# Substitutions in an antibody Fv directed at an archaeal GIY-YIG nuclease

The target was an archaeal GIY-YIG nuclease family protein, possibly a single domain of it.

Target sequence: MEKDEIIKEIENRVNSAKEKKYTIWTIGITDNLKRRKKEHDNPKHWKDWKADTEEIARNVEKHFLDKRMKGDTGGGDTPNYVYIF

Starting Fv, numbered sequentially along each chain: VH: EVQLVESGGGLVQPGGSLRLSCAASGFTSNIDEGHWVRQAPGKGLEWVASIYINLGYTSYADSVKGRFTISADTSKNTAYLQMNSLRAEDTAVYYCAREELRIDGLTYYPTGMNYWGQGTLVTVSS VL: DIQMTQSPSSLSASVGDRVTITCRASQSIYDALAWYQQKPGKAPKLLIYSASTLQSGVPSRFSGSRSGTDFTLTISSLQPEDFATYYCQQINDIPLTFGQGTKVEIK

Co-folded model of the target and the binder:
Amino acid sequence: MEKDEIIKEIENRVNSAKEKKYTIWTIGITDNLKRRKKEHDNPKHWKDWKADTEEIARNVEKHFLDKRMKGDTGGGDTPNYVYIF
Amino acid sequence: EVQLVESGGGLVQPGGSLRLSCAASGFTSNIDEGHWVRQAPGKGLEWVASIYINLGYTSYADSVKGRFTISADTSKNTAYLQMNSLRAEDTAVYYCAREELRIDGLTYYPTGMNYWGQGTLVTVSS
Amino acid sequence: DIQMTQSPSSLSASVGDRVTITCRASQSIYDALAWYQQKPGKAPKLLIYSASTLQSGVPSRFSGSRSGTDFTLTISSLQPEDFATYYCQQINDIPLTFGQGTKVEIK
């Protein structure tokens, strides 16, 4: 997926929640969705997208960190998946 | 015990360049957001630029985009502000600041700019 | 961009007075607001973050509150060391905009 597509999907997900507020969501990027989801204890509201490139994944992460989503301390070597929870 | 020390300010002609440094000591984590905030003489605070120290993501005020570049060298625990094409309206005391992010498990949370340097004066005058 | 309208621009008060300073955001910023104190010739000092959370080492006479897009800094009993300029800052969106400041002066 391209950058603007993923951004729109995340915005739609945040705006569909009862509290329409970025600061309650965590964003991250990873090269391994299964490992990373497990490391976070399999969150119920997990949603993920595959970016076409690592650069796209990083640009999406930056966009929502600028919106003051909570961040994540890990990312793997060549992360091209974006997730929120 | 945490300290931030700015350097590199001075007098420069319009169109000139300066590089500011912000040396940090006493921090135990690279999960911080670095900031530059300026204050023109007798005026209020203006945010200039930010960097997520660990991630390298940068952001700029519209007034400085394309002219200023924020960077960090984690091996030296130092942040920088490269200022090009300087204008008279860039005259200010430049503060570096750090936002120490709150960590809970694998997740980090924004707070506010809880550490500040003493400031370094930049004067742009012909 | 989110504008922060701070009021008053200045005020005069006596030691012991209760002082309130307000900041209004041009759009919702939830609780993403910080308050700073700055004395002449010194760097700003963080007082409050997340609208109401007191920074470590800040005296309990300082408090923050929120009502919608209106935020208030309160000093319950003004002390001699509290004569300074106070700034709010929203941290909800880039650019991280400051209010214009409120100067608290001795009456």

All structures and effects on binding described here were computed predictions, not measurements.

1. The first variant had lysine in place of heavy Tyr57 and tyrosine in place of light Asp93. In the starting design, the initial reference, Tyr57 lay across target Arg58, Glu61, Lys62 and Leu65, hydrogen bonding to Glu61 and the Arg58 backbone. Asp93 formed a salt bridge with target Lys67. Predicted affinity fell sharply. The model could not place this variant reliably, perhaps because a broad aromatic contact and a charge pair had been removed together.

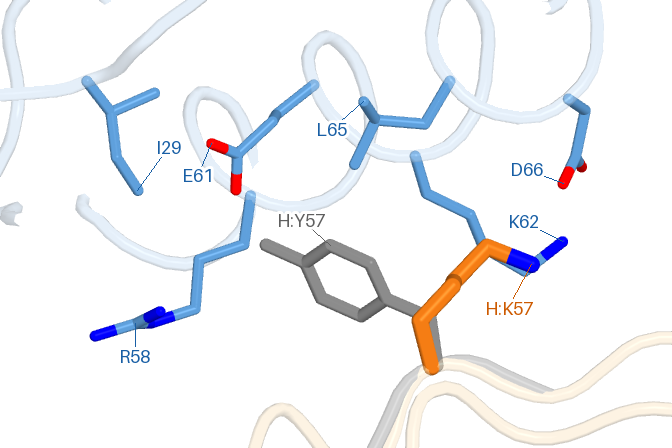
Lysine (orange) in place of heavy Tyr57 (gray), overlaid on the reference pose beside target Arg58, Glu61, Lys62 and Leu65 (blue). Only one of the repeated predictions is pictured each time, with dashes for its possible hydrogen bonds; the description keeps to bonds found in a majority of the models.

2. Lysine was put in place of light Tyr30, and asparagine in place of light Asp93, the partner of target Lys67. Tyr30 had rested against target Lys20 and Lys21 and hydrogen bonded to the Lys20 backbone. The calculation disfavored the pair. The new lysine kept the packing without the hydrogen bond, while asparagine only grazed Lys67. Making the binder more positive probably suited this lysine-rich surface poorly.

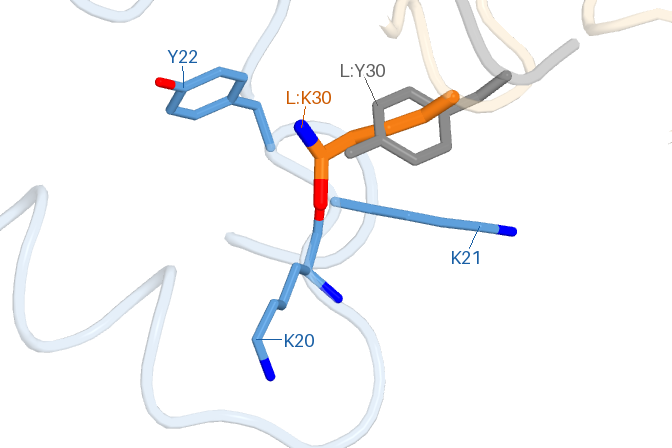
Lysine in place of light Tyr30, with target Lys20, Lys21 and Tyr22.

3. This variant carried tryptophan in place of heavy Leu106, which touched target Glu39 and His40 and bonded through its backbone to target Thr73. Predicted affinity was essentially unchanged, and leucine stayed. Tryptophan preserved those contacts, reached target Arg36 and hydrogen bonded to the Glu39 backbone, but the extra contact brought no evident benefit.

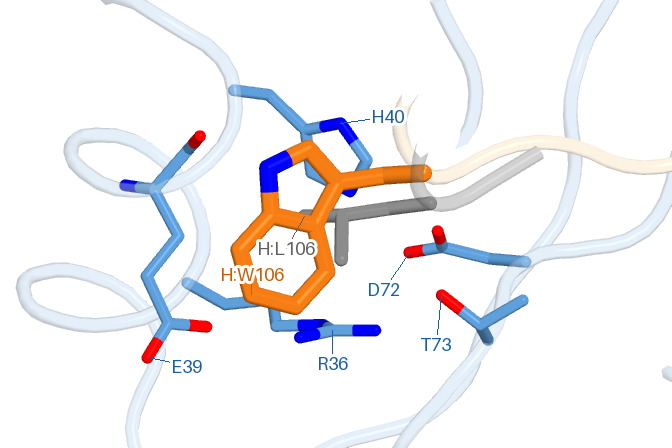
Tryptophan in place of heavy Leu106, with target Arg36, Glu39, His40 and Thr73.

4. Four substitutions came together: phenylalanine in place of both heavy Glu33 and heavy Leu101, valine in place of light Ile91, and glutamate in place of light Asp93. Target Arg68 had formed a salt bridge with Glu33 and a hydrogen bond with the Ile91 backbone. Asp93 had paired with target Lys67, and Leu101 had lacked a lasting contact. Predicted affinity rose, and this became the reference. In a shifted pose, heavy Phe101 lay against Arg68, while heavy Phe33 only brushed the target. Light Val91 and Glu93 kept their predecessors' interactions. Aromatic packing against arginine may have offset the lost salt bridge, although no substitution could be credited alone.

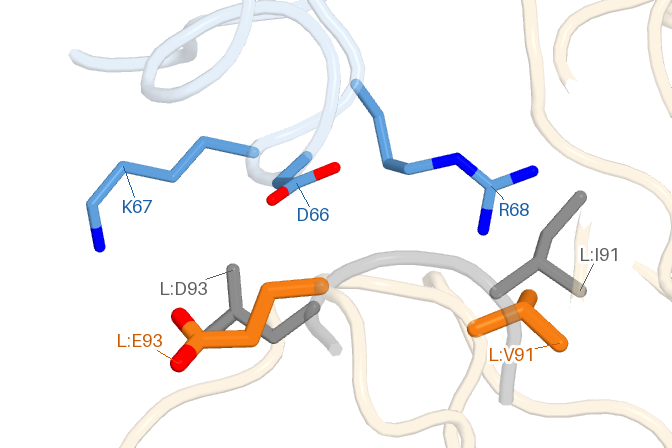
Glutamate in place of light Asp93 and valine in place of light Ile91, with target Asp66, Lys67 and Arg68.

5. Isoleucine was put in place of heavy Thr107, which now touched target Ile24, and serine in place of light Asn92, which skimmed target Asp66, Lys67 and Arg68. The calculation favored the pair, and both were carried forward. Isoleucine still met Ile24, plausibly as a better hydrophobic match, while serine remained peripheral. Elsewhere, heavy Leu55 reached target Thr73, and light Tyr30 left target Lys20.

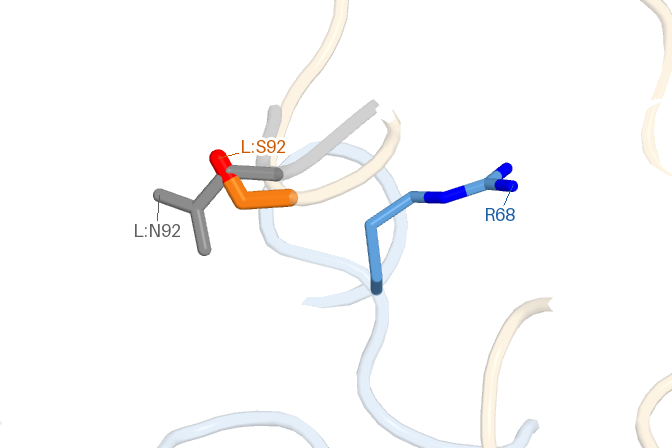
Serine in place of light Asn92, with target Arg68.

6. The next variant had arginine in place of heavy Tyr57, which covered the target helix from Arg58 to Leu65, and aspartate in place of light Glu93, which paired with target Lys67. By the model, it was far less likely to bind. The new arginine formed a salt bridge with target Glu61 but sat near the like charge of Arg58, while aspartate kept the Lys67 bridge. Repulsion and reduced helix packing were likely costs.

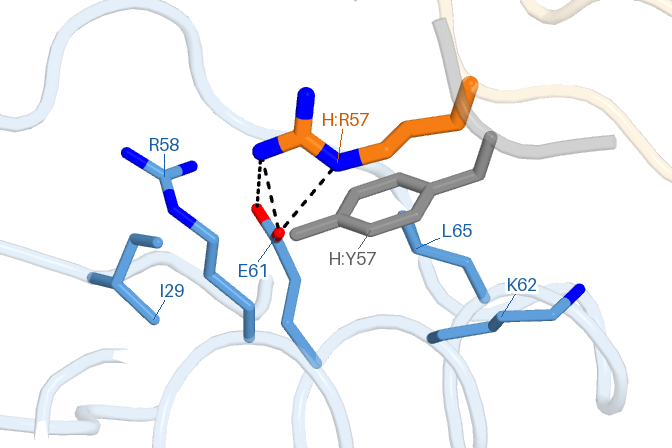
Arginine in place of heavy Tyr57, with target Arg58, Glu61, Lys62 and Leu65.

7. Tryptophan went in place of heavy Glu99 and light Asp31, which formed salt bridges with target Arg68 and Lys21, respectively. With these came threonine in place of heavy Ile107, the neighbor of target Ile24, and histidine in place of light Ile94, which held target Asp66 by packing and a backbone hydrogen bond. The combination was expected to hurt severely. No dependable binding geometry emerged, so the cause was uncertain, though exchanging paired acids for bulky rings was a plausible contributor.

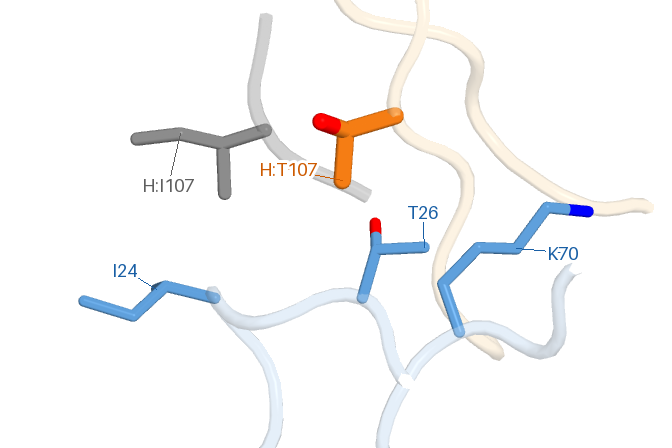
Threonine in place of heavy Ile107, overlaid on the reference pose beside target Ile24, Thr26 and Lys70.

8. Phenylalanine was put in place of heavy Tyr52, and aspartate in place of light Ser92. Tyr52 had touched target Leu65 and Gly71 and hydrogen bonded to the Gly71 backbone, whereas Ser92 had grazed target Lys67 and Arg68. Predicted affinity fell steeply. Phenylalanine kept the packing but lacked the hydroxyl for that bond, and aspartate found no salt bridge. The missing hydroxyl, the unpaired charge or both could have been responsible.

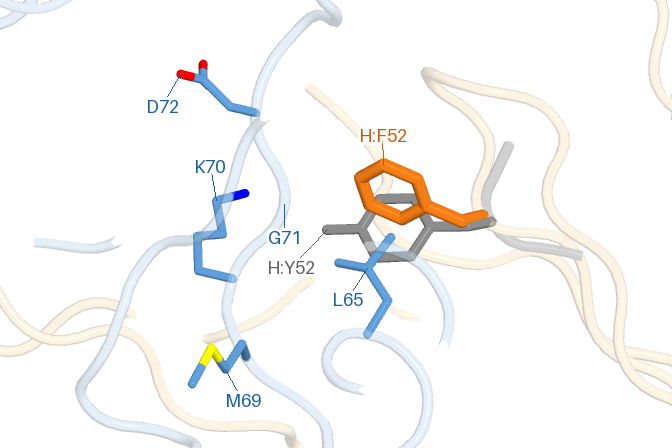
Phenylalanine in place of heavy Tyr52, with target Leu65, Lys70 and Gly71.

9. This variant combined glutamine in place of heavy Asp32, which paired with target Lys70, and glutamate in place of light Leu96, which lay against target Arg68. It was disfavored by the calculation. Glutamate gained a salt bridge to Arg68, but glutamine made no lasting contact, and hydrogen bonds from heavy Tyr52 to target Gly71 and heavy Ser59 to target Asp66 disappeared. The new charge pair apparently did not repay these losses.

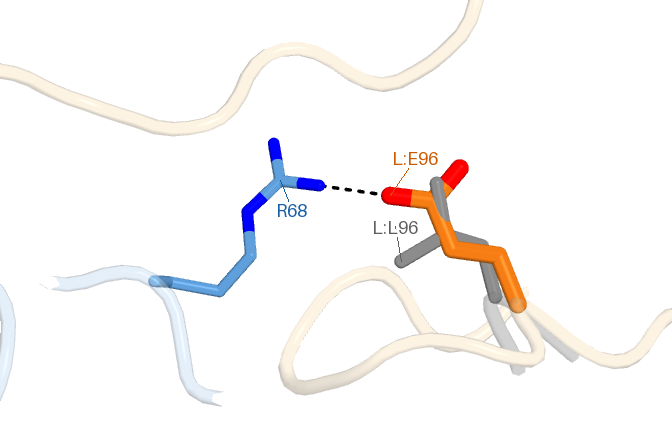
Glutamate in place of light Leu96, with target Arg68.

10. The sole substitution was isoleucine in place of heavy Tyr108, which leaned on target Lys70. Predicted affinity rose, giving a new reference. Isoleucine retained the Lys70 contact and added packing and a backbone-to-backbone hydrogen bond with target Thr23. The smaller, branched side chain probably let the loop settle closer. This seemed to outweigh losing the heavy Asp32 salt bridge and the heavy Tyr52 hydrogen bond.

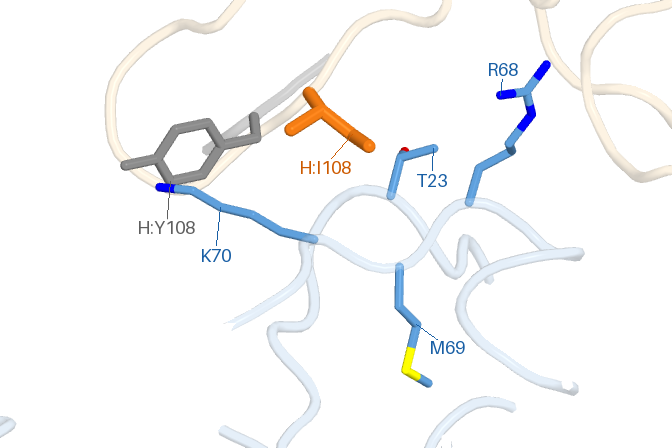
Isoleucine in place of heavy Tyr108, with target Thr23, Arg68 and Lys70.

11. Threonine returned in place of heavy Ile107, which touched target Ile24, and aspartate in place of light Glu93, which both lay along target Lys67 and paired with its charge. The calculation strongly disfavored this variant. The pose shifted, threonine met target Lys70 instead, and aspartate kept only the salt bridge. Heavy Tyr57 also lost packing against target Glu61 and Leu65. The nonpolar surface of isoleucine, the reach of glutamate or both probably helped to position the binder.

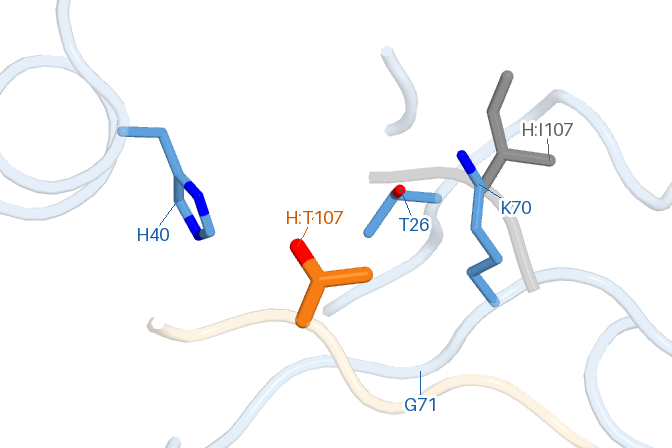
Threonine in place of heavy Ile107, with the reference overlaid on the variant's pose near target Thr26, His40 and Lys70.

12. The heavy chain received glutamate in place of Phe33, serine in place of Tyr57, aspartate in place of Glu99 and lysine in place of Ile108. On the target, Phe33 had brushed Leu65 and Arg68, Tyr57 had covered the helix, Glu99 had paired with Arg68, and Ile108 had engaged Thr23 and Lys70. The model judged binding less likely. In a different pose, heavy Glu33 took over the Arg68 salt bridge as heavy Asp99 disengaged. Serine hydrogen bonded to target Lys62 and Asp66, and the new lysine's backbone to target Gly71. These polar contacts seemingly could not replace the lost packing.

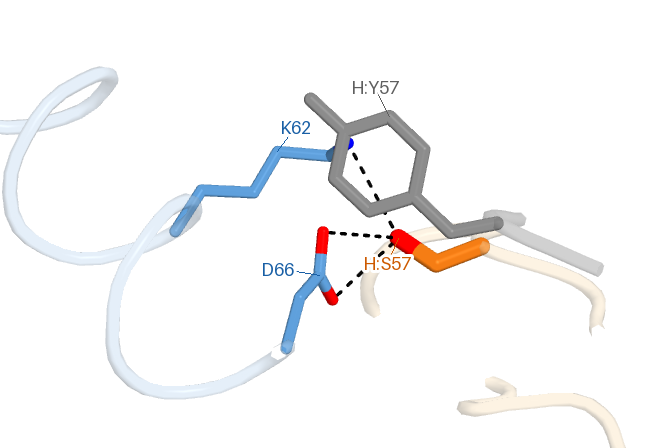
Serine in place of heavy Tyr57, with the reference overlaid on the variant's pose near target Lys62 and Asp66.

13. Arginine was put in place of light Ala32, which had no persistent target contact. A large fall in predicted affinity followed. Arginine touched target Thr23 and bonded to its backbone, but the pose moved. Heavy Ile108 lost its own bond to Thr23, heavy Ile107 left target Ile24, and heavy Phe101 left target Arg68. The long side chain appeared to compete with the heavy loop for the same site.

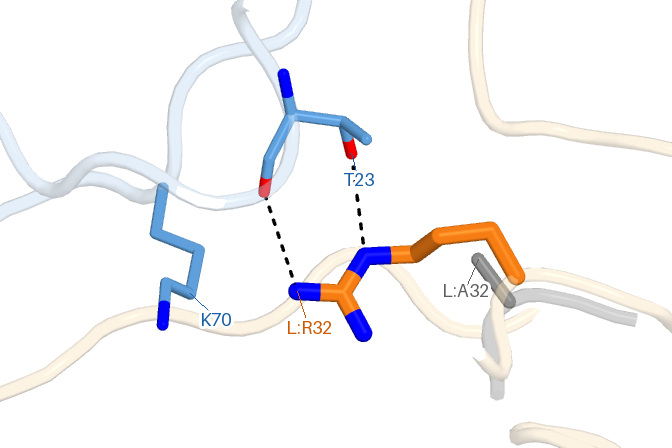
Arginine in place of light Ala32, with the reference overlaid on the variant's pose near target Thr23 and Lys70.

14. Leucine went in place of heavy Ile53 and alanine in place of heavy Asn54, neither of which consistently touched the target. The pair was expected to help and entered the reference. The new residues made no lasting contact either, although heavy Leu106 now reached target Phe85. The contacts did not clearly explain the gain, which may have been indirect.

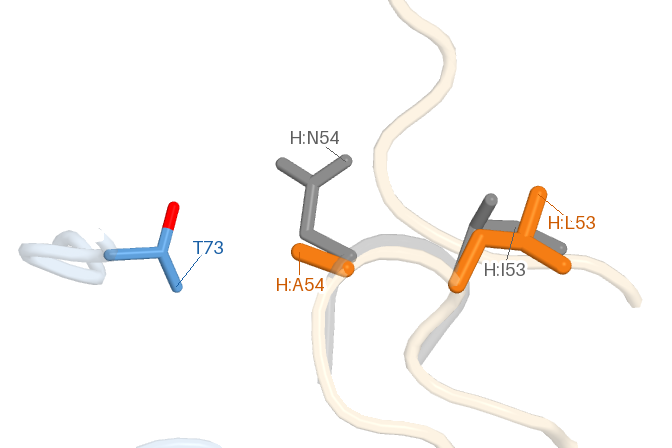
Alanine in place of heavy Asn54 and leucine in place of heavy Ile53, with target Thr73.

15. Glycine was put in place of heavy Ile108, which touched target Thr23, Arg68 and Lys70, and threonine in place of light Glu93, the partner of target Lys67. By the model, binding became much less likely. In a shifted pose, both new residues merely skimmed the target, and heavy Leu106 and Ile107 lost their packing on target Phe85 and Ile24. A looser loop and the missing salt bridge were likely causes.

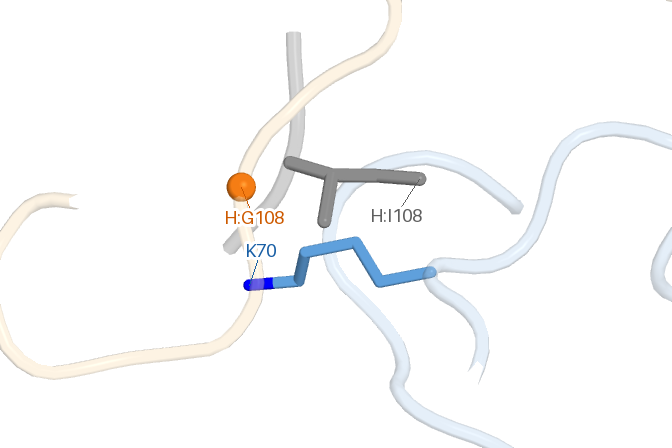
Glycine in place of heavy Ile108, with the reference overlaid on the variant's pose near target Lys70.

Variant 14 was the best overall, with a confidently modelled interface and predicted binding far better than at the start. It carried heavy Phe33, Leu53, Ala54, Phe101, Ile107 and Ile108, together with light Val91, Ser92 and Glu93.

Final Fv: VH: EVQLVESGGGLVQPGGSLRLSCAASGFTSNIDFGHWVRQAPGKGLEWVASIYLALGYTSYADSVKGRFTISADTSKNTAYLQMNSLRAEDTAVYYCAREEFRIDGLIIYPTGMNYWGQGTLVTVSS VL: DIQMTQSPSSLSASVGDRVTITCRASQSIYDALAWYQQKPGKAPKLLIYSASTLQSGVPSRFSGSRSGTDFTLTISSLQPEDFATYYCQQVSEIPLTFGQGTKVEIK

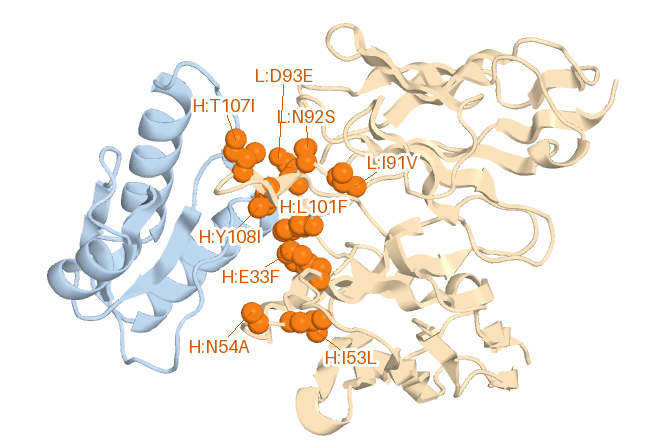
The final complex, with the target pale blue, the binder pale orange and side chains that differ from the start as orange spheres.

The predictions favored a binder that covered the target helix from Arg58 to Lys67 and surrounded the adjacent Arg68. Tyrosines at heavy 52 and 57 lay on the helix, while glutamate at light 93 and isoleucine at light 94 held its end. Target Arg68 received a charge partner from heavy Glu99, a backbone hydrogen bond from light Val91, and nonpolar packing from heavy Phe101, heavy Pro110 and light Leu96. Branched hydrophobic residues at heavy 107 and 108 suited target Ile24 and Thr23, though only the gain at 108 was isolated.

The calculations disfavored arginine at light 32. They also disfavored combinations that replaced either helix-binding tyrosine, shortened or removed the acids at heavy 99 and light 93, or put polar residues or glycine into the heavy 107–108 segment. New hydrogen bonds and salt bridges were not expected to help when they displaced this central packing.